Designing a minibinder against YfaZ

The target is YfaZ, from the Burkholderia cepacia complex.

Target sequence: MKIGRFVVACVGVLLSGSVQAGNYAVFLSEKYQNFSREPTGTGLGFTIDASHRRNDTYAIGPGLGLSVPLGALSLFVGGKALYIHSPAAGKGVATPVGVAANVRLSNMLSVSSRLFYTPKAAFNSRLGGYVQTGIGVRMNVDPAIVEVGWRYERIAGRNGASGQKLLNGPYVGLGFTF

Starting binder: LYEILAVLLITQEKAIQALEQRARELEERARDSGDDETREELERVIEKLRKMKIVQKFLKPIFEIVKKDN

Modelled complex:
């Protein structure tokens, strides 16, 4: 499928040069796929997101922010630059800003959550809004990651156009940390 | 589906290669100096590499099943 190959190529470019330490995972649901990189250190960190709704819609790009470990809580605050293609909502670049948090419950379990949205003023004229949010329970059996949760990701149209929902539902995640 | 899993596997292979390179560097330094700290880090890297290869063994069959159904 040509959109899937484009997403793979874009992630390859974003990973070009080297693979840095962090959490790498794919998140799966009906008609929805996501590849994600999360920083694991303290200080300046980068993200990679590639979301794809089967055969029509994708959002892909890097992010940058600040990771702050606060004991059992790990907090990331930052923004992302996502290239968005949606038949219903249009195409362009969104710059969502927001936070991600991970609360450690035990040696193996944590609750992860995230909220990123694009303020209206940060959009070009082709897109009306962007939001990604979710919450999940993550199991870490070093180096493996497994997660289940609920995610909402949506692209809003402009000038009365209907939006495009990439996911509003449960997901399963699989990945690794190194 | 199989494309996104392929990205994860390629990323994991690159991570394994990075760990292998780190292990080679530490092994050389441990031979030269005999430093206890270097030997301890080498052991940690080797153990991480072993665990990563185990995870890879579980991920590859999942990818092949998904690829076959495509």
């Amino acid at each position: 499928m040509k959109i899937g190959r484009f997403v793979v190529a874009c992630v390859g470019v974003l990973l070009s040069g080297s693979v840095q330490a962090g959490n790498y995972a794919v998140f799966l649901s009906e008609k929805y796929q996501n590849f994600s990189r999360e920083p694991t250190g303290t200080g300046l960190g980068f993200t990679i997101d590639a979301s794809h709704r089967r055969n029509d819609t994708y959002a892909i790009g890097p992010g940058l922010g600040l990771s702050v470990p606060l004991g059992a809580l790990s907090l990331f605050v930052g923004g992302k630059a996502l290239y968005i293609h949606s038949p219903a909502a249009g195409k362009g670049v969104a710059t969502p800003v927001g936070v991600a948090a991970n609360v450690r419950l035990s040696n193996m379990l944590s609750v992860s959550s995230r909220l990123f949205y694009t303020p209206k003023a940060a959009f070009n004229s082709r897109l009306g809004g962007y939001v990604q949010t979710g919450i999940g329970v993550r199991m870490n059996v070093d180096p493996a990651i497994v997660e289940v949760g609920w995610r909402y990701e949506r692209i809003a149209g402009r000038n009365g156009a209907s939006g495009q929902k990439l996911l509003n539902g449960p997901y399963v995640g699989l990945g690794f940390t190194f | 589906l199989y494309e996104i899993l392929a990205v994860l596997l390629i990323t994991q292979e690159k991570a394994i290669q990075a760990l292998e390179q780190r292990a080679r560097e530490l092994e050389e330094r441990a031979r030269d100096s005999g430093d206890d700290e270097t030997r301890e880090e080498l052991e940690r890297v080797i153990e991480k590499l072993r665990k990563m290869k185990i995870v890879q063994k579980f991920l590859k069959p999942i990818f092949e099943i998904v690829k076959k159904d495509n």

All structures here are computed models, and all binding outcomes are predictions drawn from them, not measurements.

The first variant is I4D. In the binder's first helix, I4 rests against the target's V26, Q33, N34 and F35. This change is expected to weaken the complex greatly, and the starting design stays the best so far. The model cannot place the variant on the target with any confidence. A likely reason is that aspartate brings a negative charge to a partly hydrophobic patch, where it would give up water with no positive partner in return.

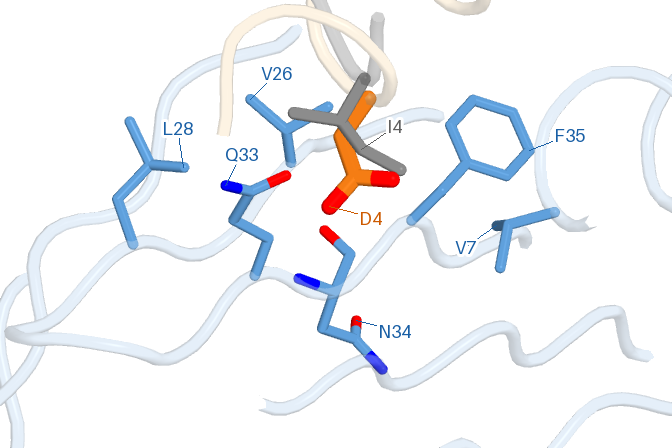
I4D laid onto the earlier design's pose near target V26, Q33, N34 and F35, with the old side chain gray, the new one orange and the target's residues blue. The close-ups each come from a single predicted structure, whose polar contacts are dashed; only those that persist from model to model count as bonds in the text.

Next is L1V+E3L+A15M. The binder's L1, at the loose end of the chain, touches target L28 and Q33. In the first helix, E3 lies against target G4 and V8, and A15 against target F176 and F178. Introduced together, these changes are a large setback for predicted binding, and none is kept. No reliable binding arrangement emerges. Methionine may be too long for the space alanine fills beside two aromatic rings, but either of the other changes could be responsible.

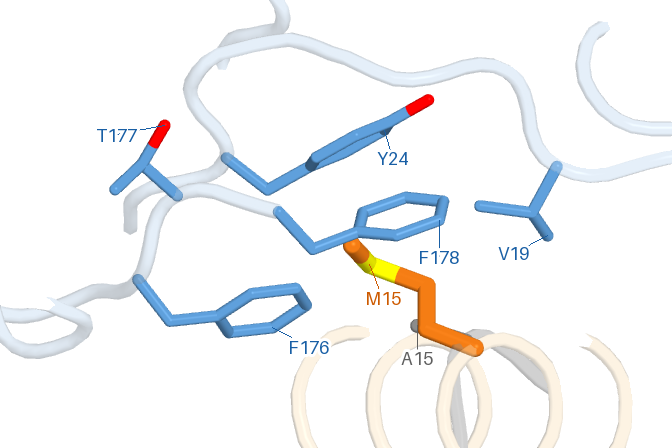
A15M laid onto the earlier design's pose, with target Y24, F176 and F178.

In Q12M+L49I, the binder's Q12 lies in the first helix against target F176, while L49, in the second helix, makes no lasting contact with the target. Per the model, the pair probably boosts affinity, and this variant becomes the best design so far. M12 meets the same F176, and I49 stays out of the interface. A flexible, nonpolar methionine plausibly suits an aromatic face better than a polar amide does, although L49I could also contribute through the binder's own packing.

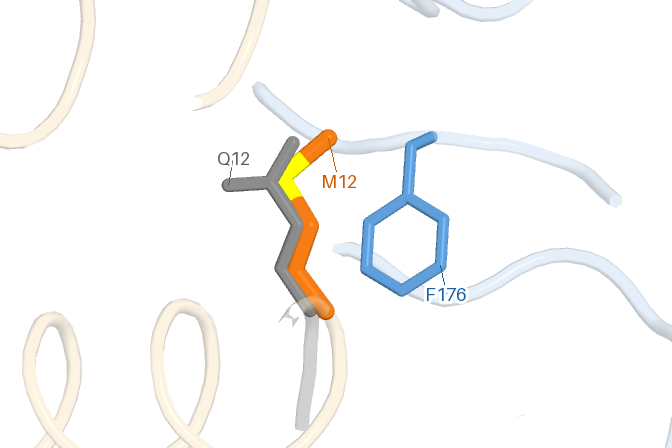
Q12M beside target F176.

The variant E3A+V7H+L8S alters the first helix. Binder E3 touches target V8, binder V7 touches target V8, V11 and F35, and binder L8 covers target A25, V26, G175 and F176. Predicted affinity is severely compromised, so the changes are dropped. The model finds no convincing way to dock this variant. Histidine and serine put polar groups where nonpolar side chains met a greasy surface, which probably removes much of the incentive to bind, though the loss cannot be assigned to any one change.

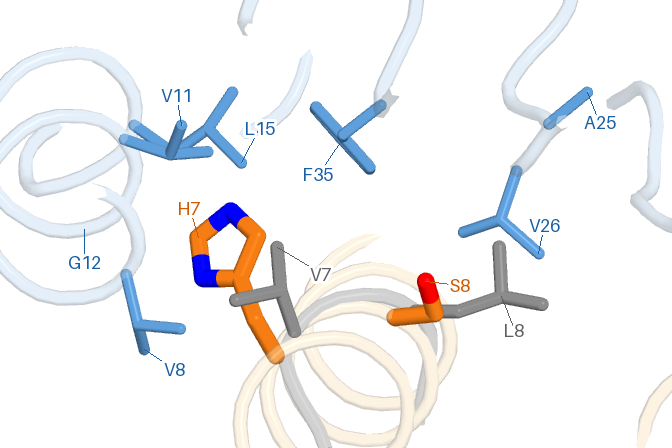
L8S and V7H laid onto the earlier design's pose, with target V8, V11, A25, V26 and F35.

Now consider L1D. In the best design so far, the binder's L1 touches only target L28. The change is expected to strengthen the complex greatly, making this the new best design so far, with Q12M+L49I retained. D1 forms a salt bridge with R54 in a target loop. Its neighbors gain contacts too: binder Y2 leans on target L28 and hydrogen-bonds to the backbone of target S29, and the backbone of binder E3 hydrogen-bonds to target Q33. The benefit may come from a polar residue letting this whole end of the chain settle differently, rather than from the salt bridge alone.

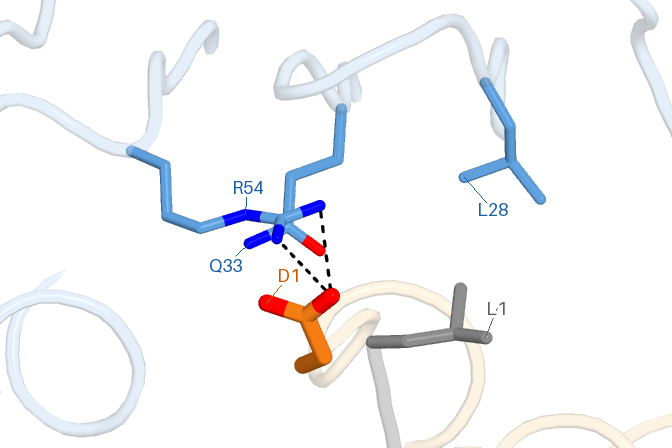
L1D with target L28, Q33 and R54.

In L8I+I62V, the binder's L8 sits against target Y24, A25, V26, G175 and F176, while I62, in the second helix, has no persistent target contact. The pair is a setback for predicted binding and is not carried forward. I8 keeps most of these neighbors but trades target G175 for F35, and V62 stays clear of the target. Binder Y2 and E3 lose their hydrogen bonds to target S29 and Q33, although the backbone of D1 gains one to Q33. Isoleucine branches closer to the backbone than leucine and may shift how the helix sits, but a role for I62V cannot be excluded.

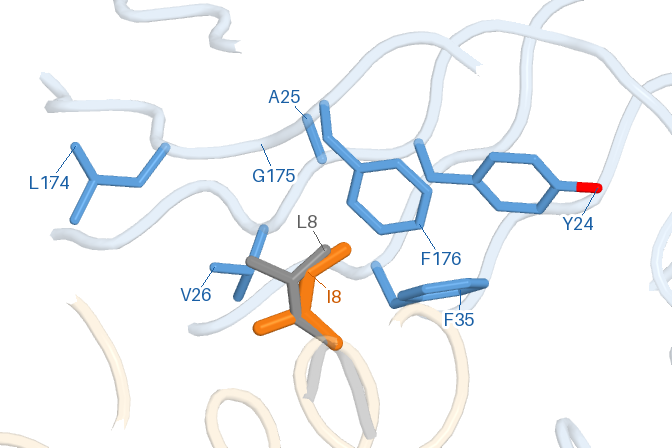
L8I among target Y24, A25, V26, F35, G175 and F176.

The next change is T11A. Midway along the first helix, the binder's T11 contacts target L15, Y24, F35 and F176. Per the model, it probably does little to affinity, and the best design so far keeps threonine. A11 still reaches target F35 and F176 and meets L14 in place of L15 and Y24. Nearby contacts reshuffle: binder V7, for example, exchanges target V8 and V11 for C10, and binder E3 loses a hydrogen bond to target Q33. Gains and losses seem to balance, suggesting that the threonine hydroxyl is dispensable.

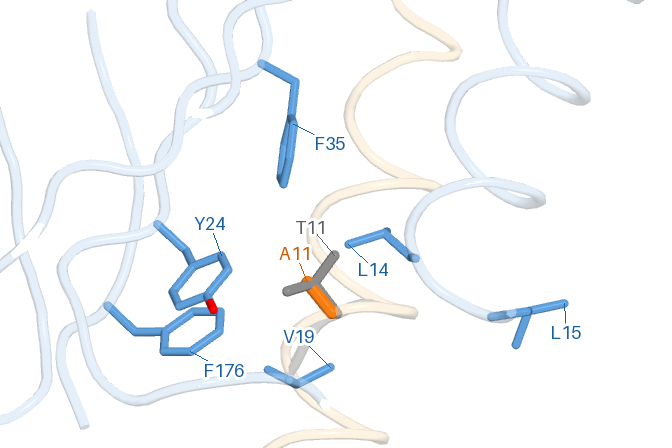
T11A with target L14, L15, Y24, F35 and F176.

With K14A, the residue replaced is a first-helix lysine that leans on V19 in a target loop. Predicted affinity is essentially unaltered, and the change is not adopted. Binder A14 still touches target V19, so the part of lysine nearest the backbone probably supplies the contact, with its charged tip adding little.

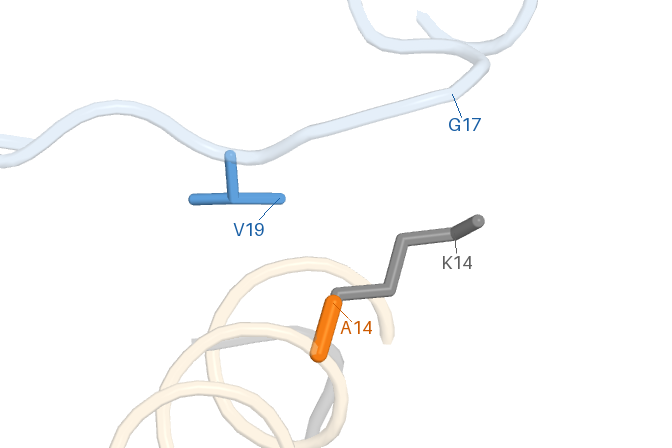
K14A near target G17 and V19.

The variant I4E+L8F+L19A again changes the first helix. Binder I4 lies against target V26, Q33 and F35, and its backbone hydrogen-bonds to Q33. Binder L8 fills the site around target Y24, V26 and F176, and binder L19 touches target F178. The combination is expected to weaken the complex greatly and is discarded. Its position on the target becomes uncertain. Glutamate repeats the negative charge of I4D, phenylalanine may crowd the leucine site, and alanine may fall short of target F178. Any or all of these could matter.

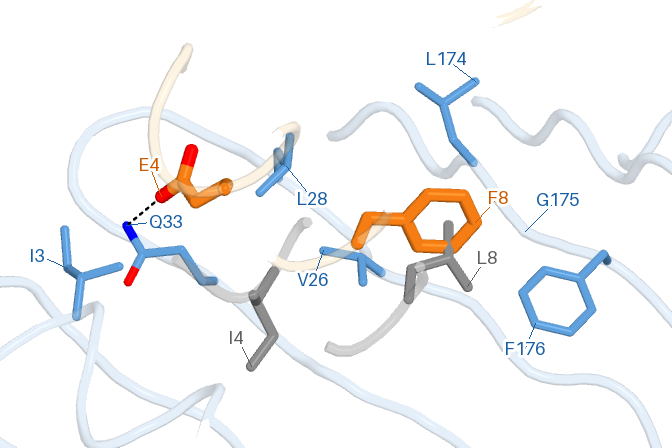
L8F and I4E with target V26, L28, Q33, G175 and F176.

In D1N+L19V, binder D1 starts out in its salt bridge with target R54, and binder L19 against target F178. Together the changes are about neutral for predicted binding, so the best design so far stands. N1 only grazes target Q33 and R54, while V19 of the binder maintains the contact with F178. The salt bridge between binder K48 and target D142 also disappears. Unless the valine compensates, neither bridge appears essential, which fits the idea that polarity at binder position 1 matters more than charge.

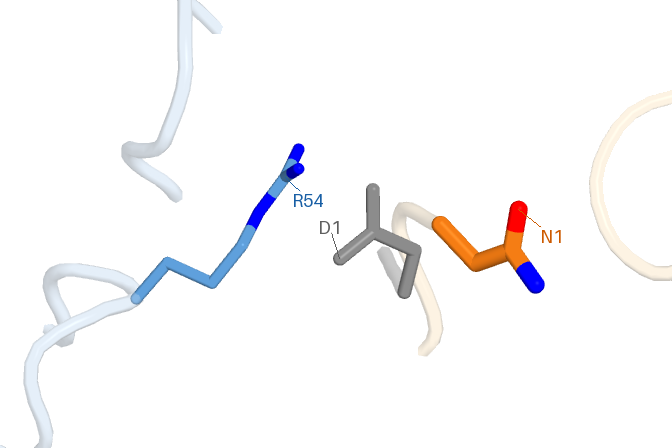
D1N beside target R54.

Next comes A18S, at a first-helix position where the binder's alanine only brushes target V19. Per the model, affinity probably stays about the same, and alanine is retained. S18 makes glancing contact with target V19 and F178. At the rim of the interface, a small hydroxyl can presumably remain in water at little cost.

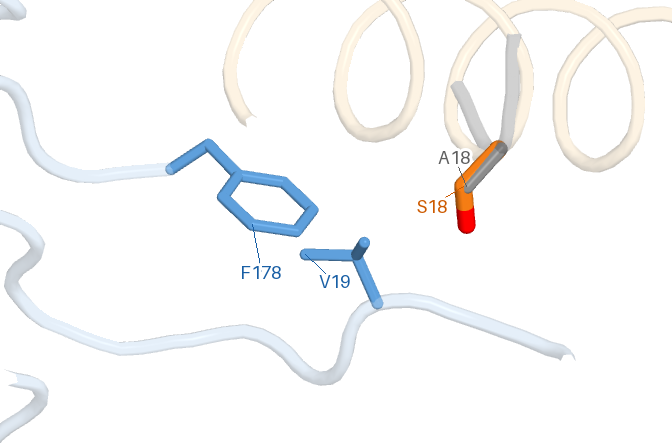
A18S near target V19 and F178.

The variant K14F returns to the binder lysine that rests on target V19. Predicted affinity is compromised, and K14 stays. F14 touches the same valine and gains no other partner, so the contacts do not explain the loss. Since alanine is tolerated here, the trouble may be the bulky ring rather than the missing charge.

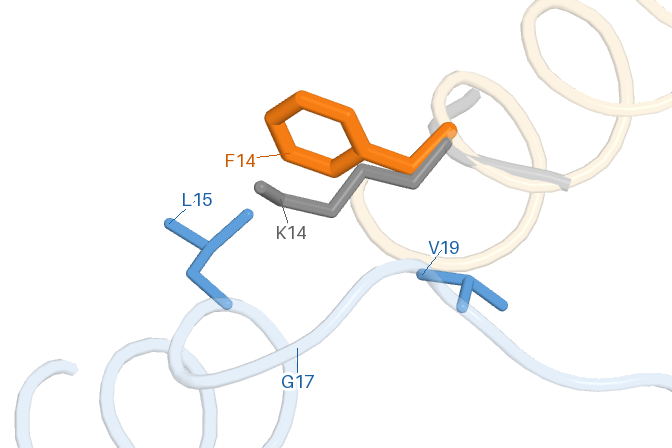
K14F with target L15, G17 and V19.

In I4V+D69E, binder I4 contacts target V26, Q33 and F35, while D69, near the end of the second helix, has no regular contact with the target. The pair is expected to leave the complex about as stable as before and is not kept. V4 preserves those contacts and the backbone hydrogen bond to target Q33, and adds target N34. E69 remains outside the interface. A smaller uncharged side chain seems to serve as well as isoleucine.

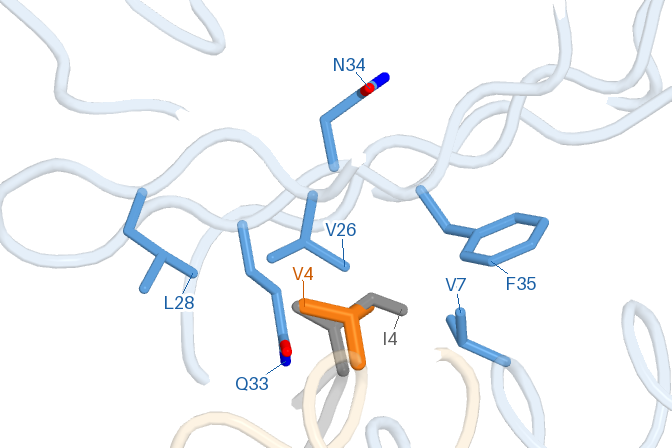
I4V with target V26, Q33, N34 and F35.

The variant I4G+D35S+P61E removes that same isoleucine side chain from its place against target V26, Q33 and F35. Binder D35, in the connecting loop, and P61, in the second helix, make no lasting target contacts. This combination is an improvement for predicted binding and becomes the best design so far. G4 keeps only the backbone hydrogen bond to target Q33, and S35 and E61 do not engage the target. Binder K48 gains a hydrogen bond to the backbone of target T177 while leaving F178, and binder I62 now reaches target L174. Binder Y2 loses its contacts with target L28 and S29. Proline disrupts helical hydrogen bonding, so replacing it may let the second helix lie better against the target, but the three changes share the credit. The isoleucine itself appears dispensable, which again points to charge as the problem in I4D.

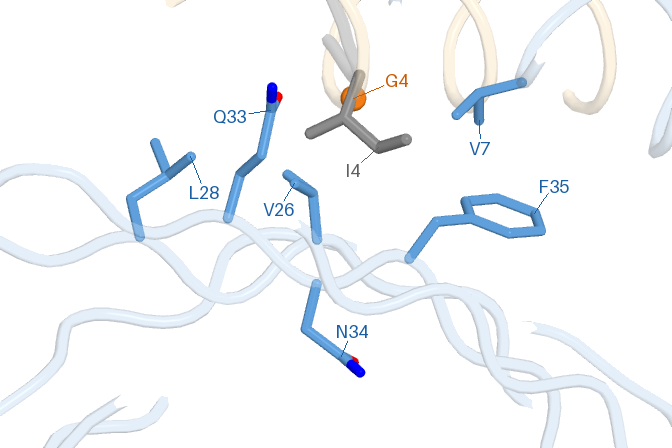
I4G with target V26, Q33, N34 and F35.

In A15V+K51F, binder A15 sits against target F176 and F178, and binder K51, in the second helix, against P143 in a target loop. Per the model, the pair probably lowers affinity sharply, and neither change is adopted. No trustworthy complex is predicted. Both variants that enlarge A15 fare badly, hinting at a tight space, but both carry other changes. Here, a rigid ring in place of lysine may also fit poorly beside the target's P143 and acidic D142.

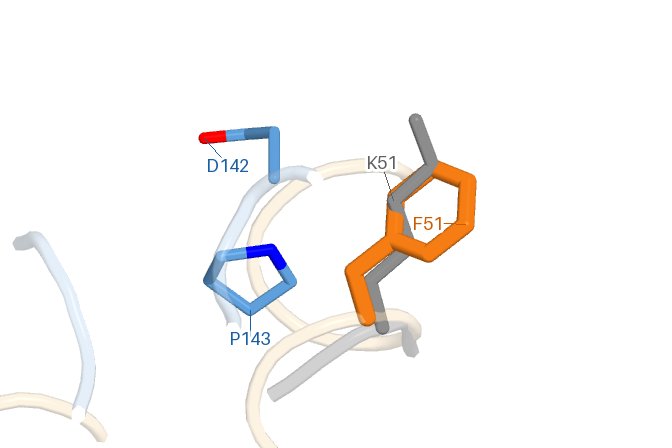
K51F laid onto the earlier design's pose, with target D142 and P143.

The best design overall carries L1D+I4G+Q12M+D35S+L49I+P61E. It is predicted to bind far better than the starting design, and its interface is modeled with confidence.

Final binder: DYEGLAVLLITMEKAIQALEQRARELEERARDSGSDETREELERVIEKIRKMKIVQKFLKEIFEIVKKDN

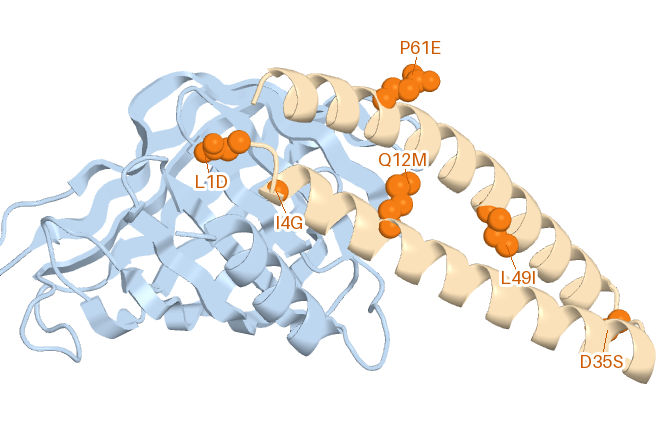
The whole final complex, with the target pale blue, the binder pale orange and the side chains that differ from the start as orange spheres.

For this target, the predictions favor a largely nonpolar helical face over the strand residues Y24, V26, F35, F176 and F178. The binder supplies it with L5, V7, a leucine at position 8, a small residue at 11, methionine at 12, alanine at 15 and a nonpolar residue at 19. Its second helix extends the surface, with K51, M52 and V55 around target P143, and L59 and I62 on target L174.

At the edges, the predictions favor a polar residue at binder position 1 near target R54, and an uncharged one at position 4, whose backbone bonds to target Q33. Binder K48 pairs with target D142, though that bridge seems optional. They disfavor an acidic residue at binder position 4 and an aromatic ring at 14. On weaker evidence from combined changes, they also argue against polar residues at 7 and 8, other shapes in place of L8, anything larger than alanine at 15, a ring at 51 and proline at 61.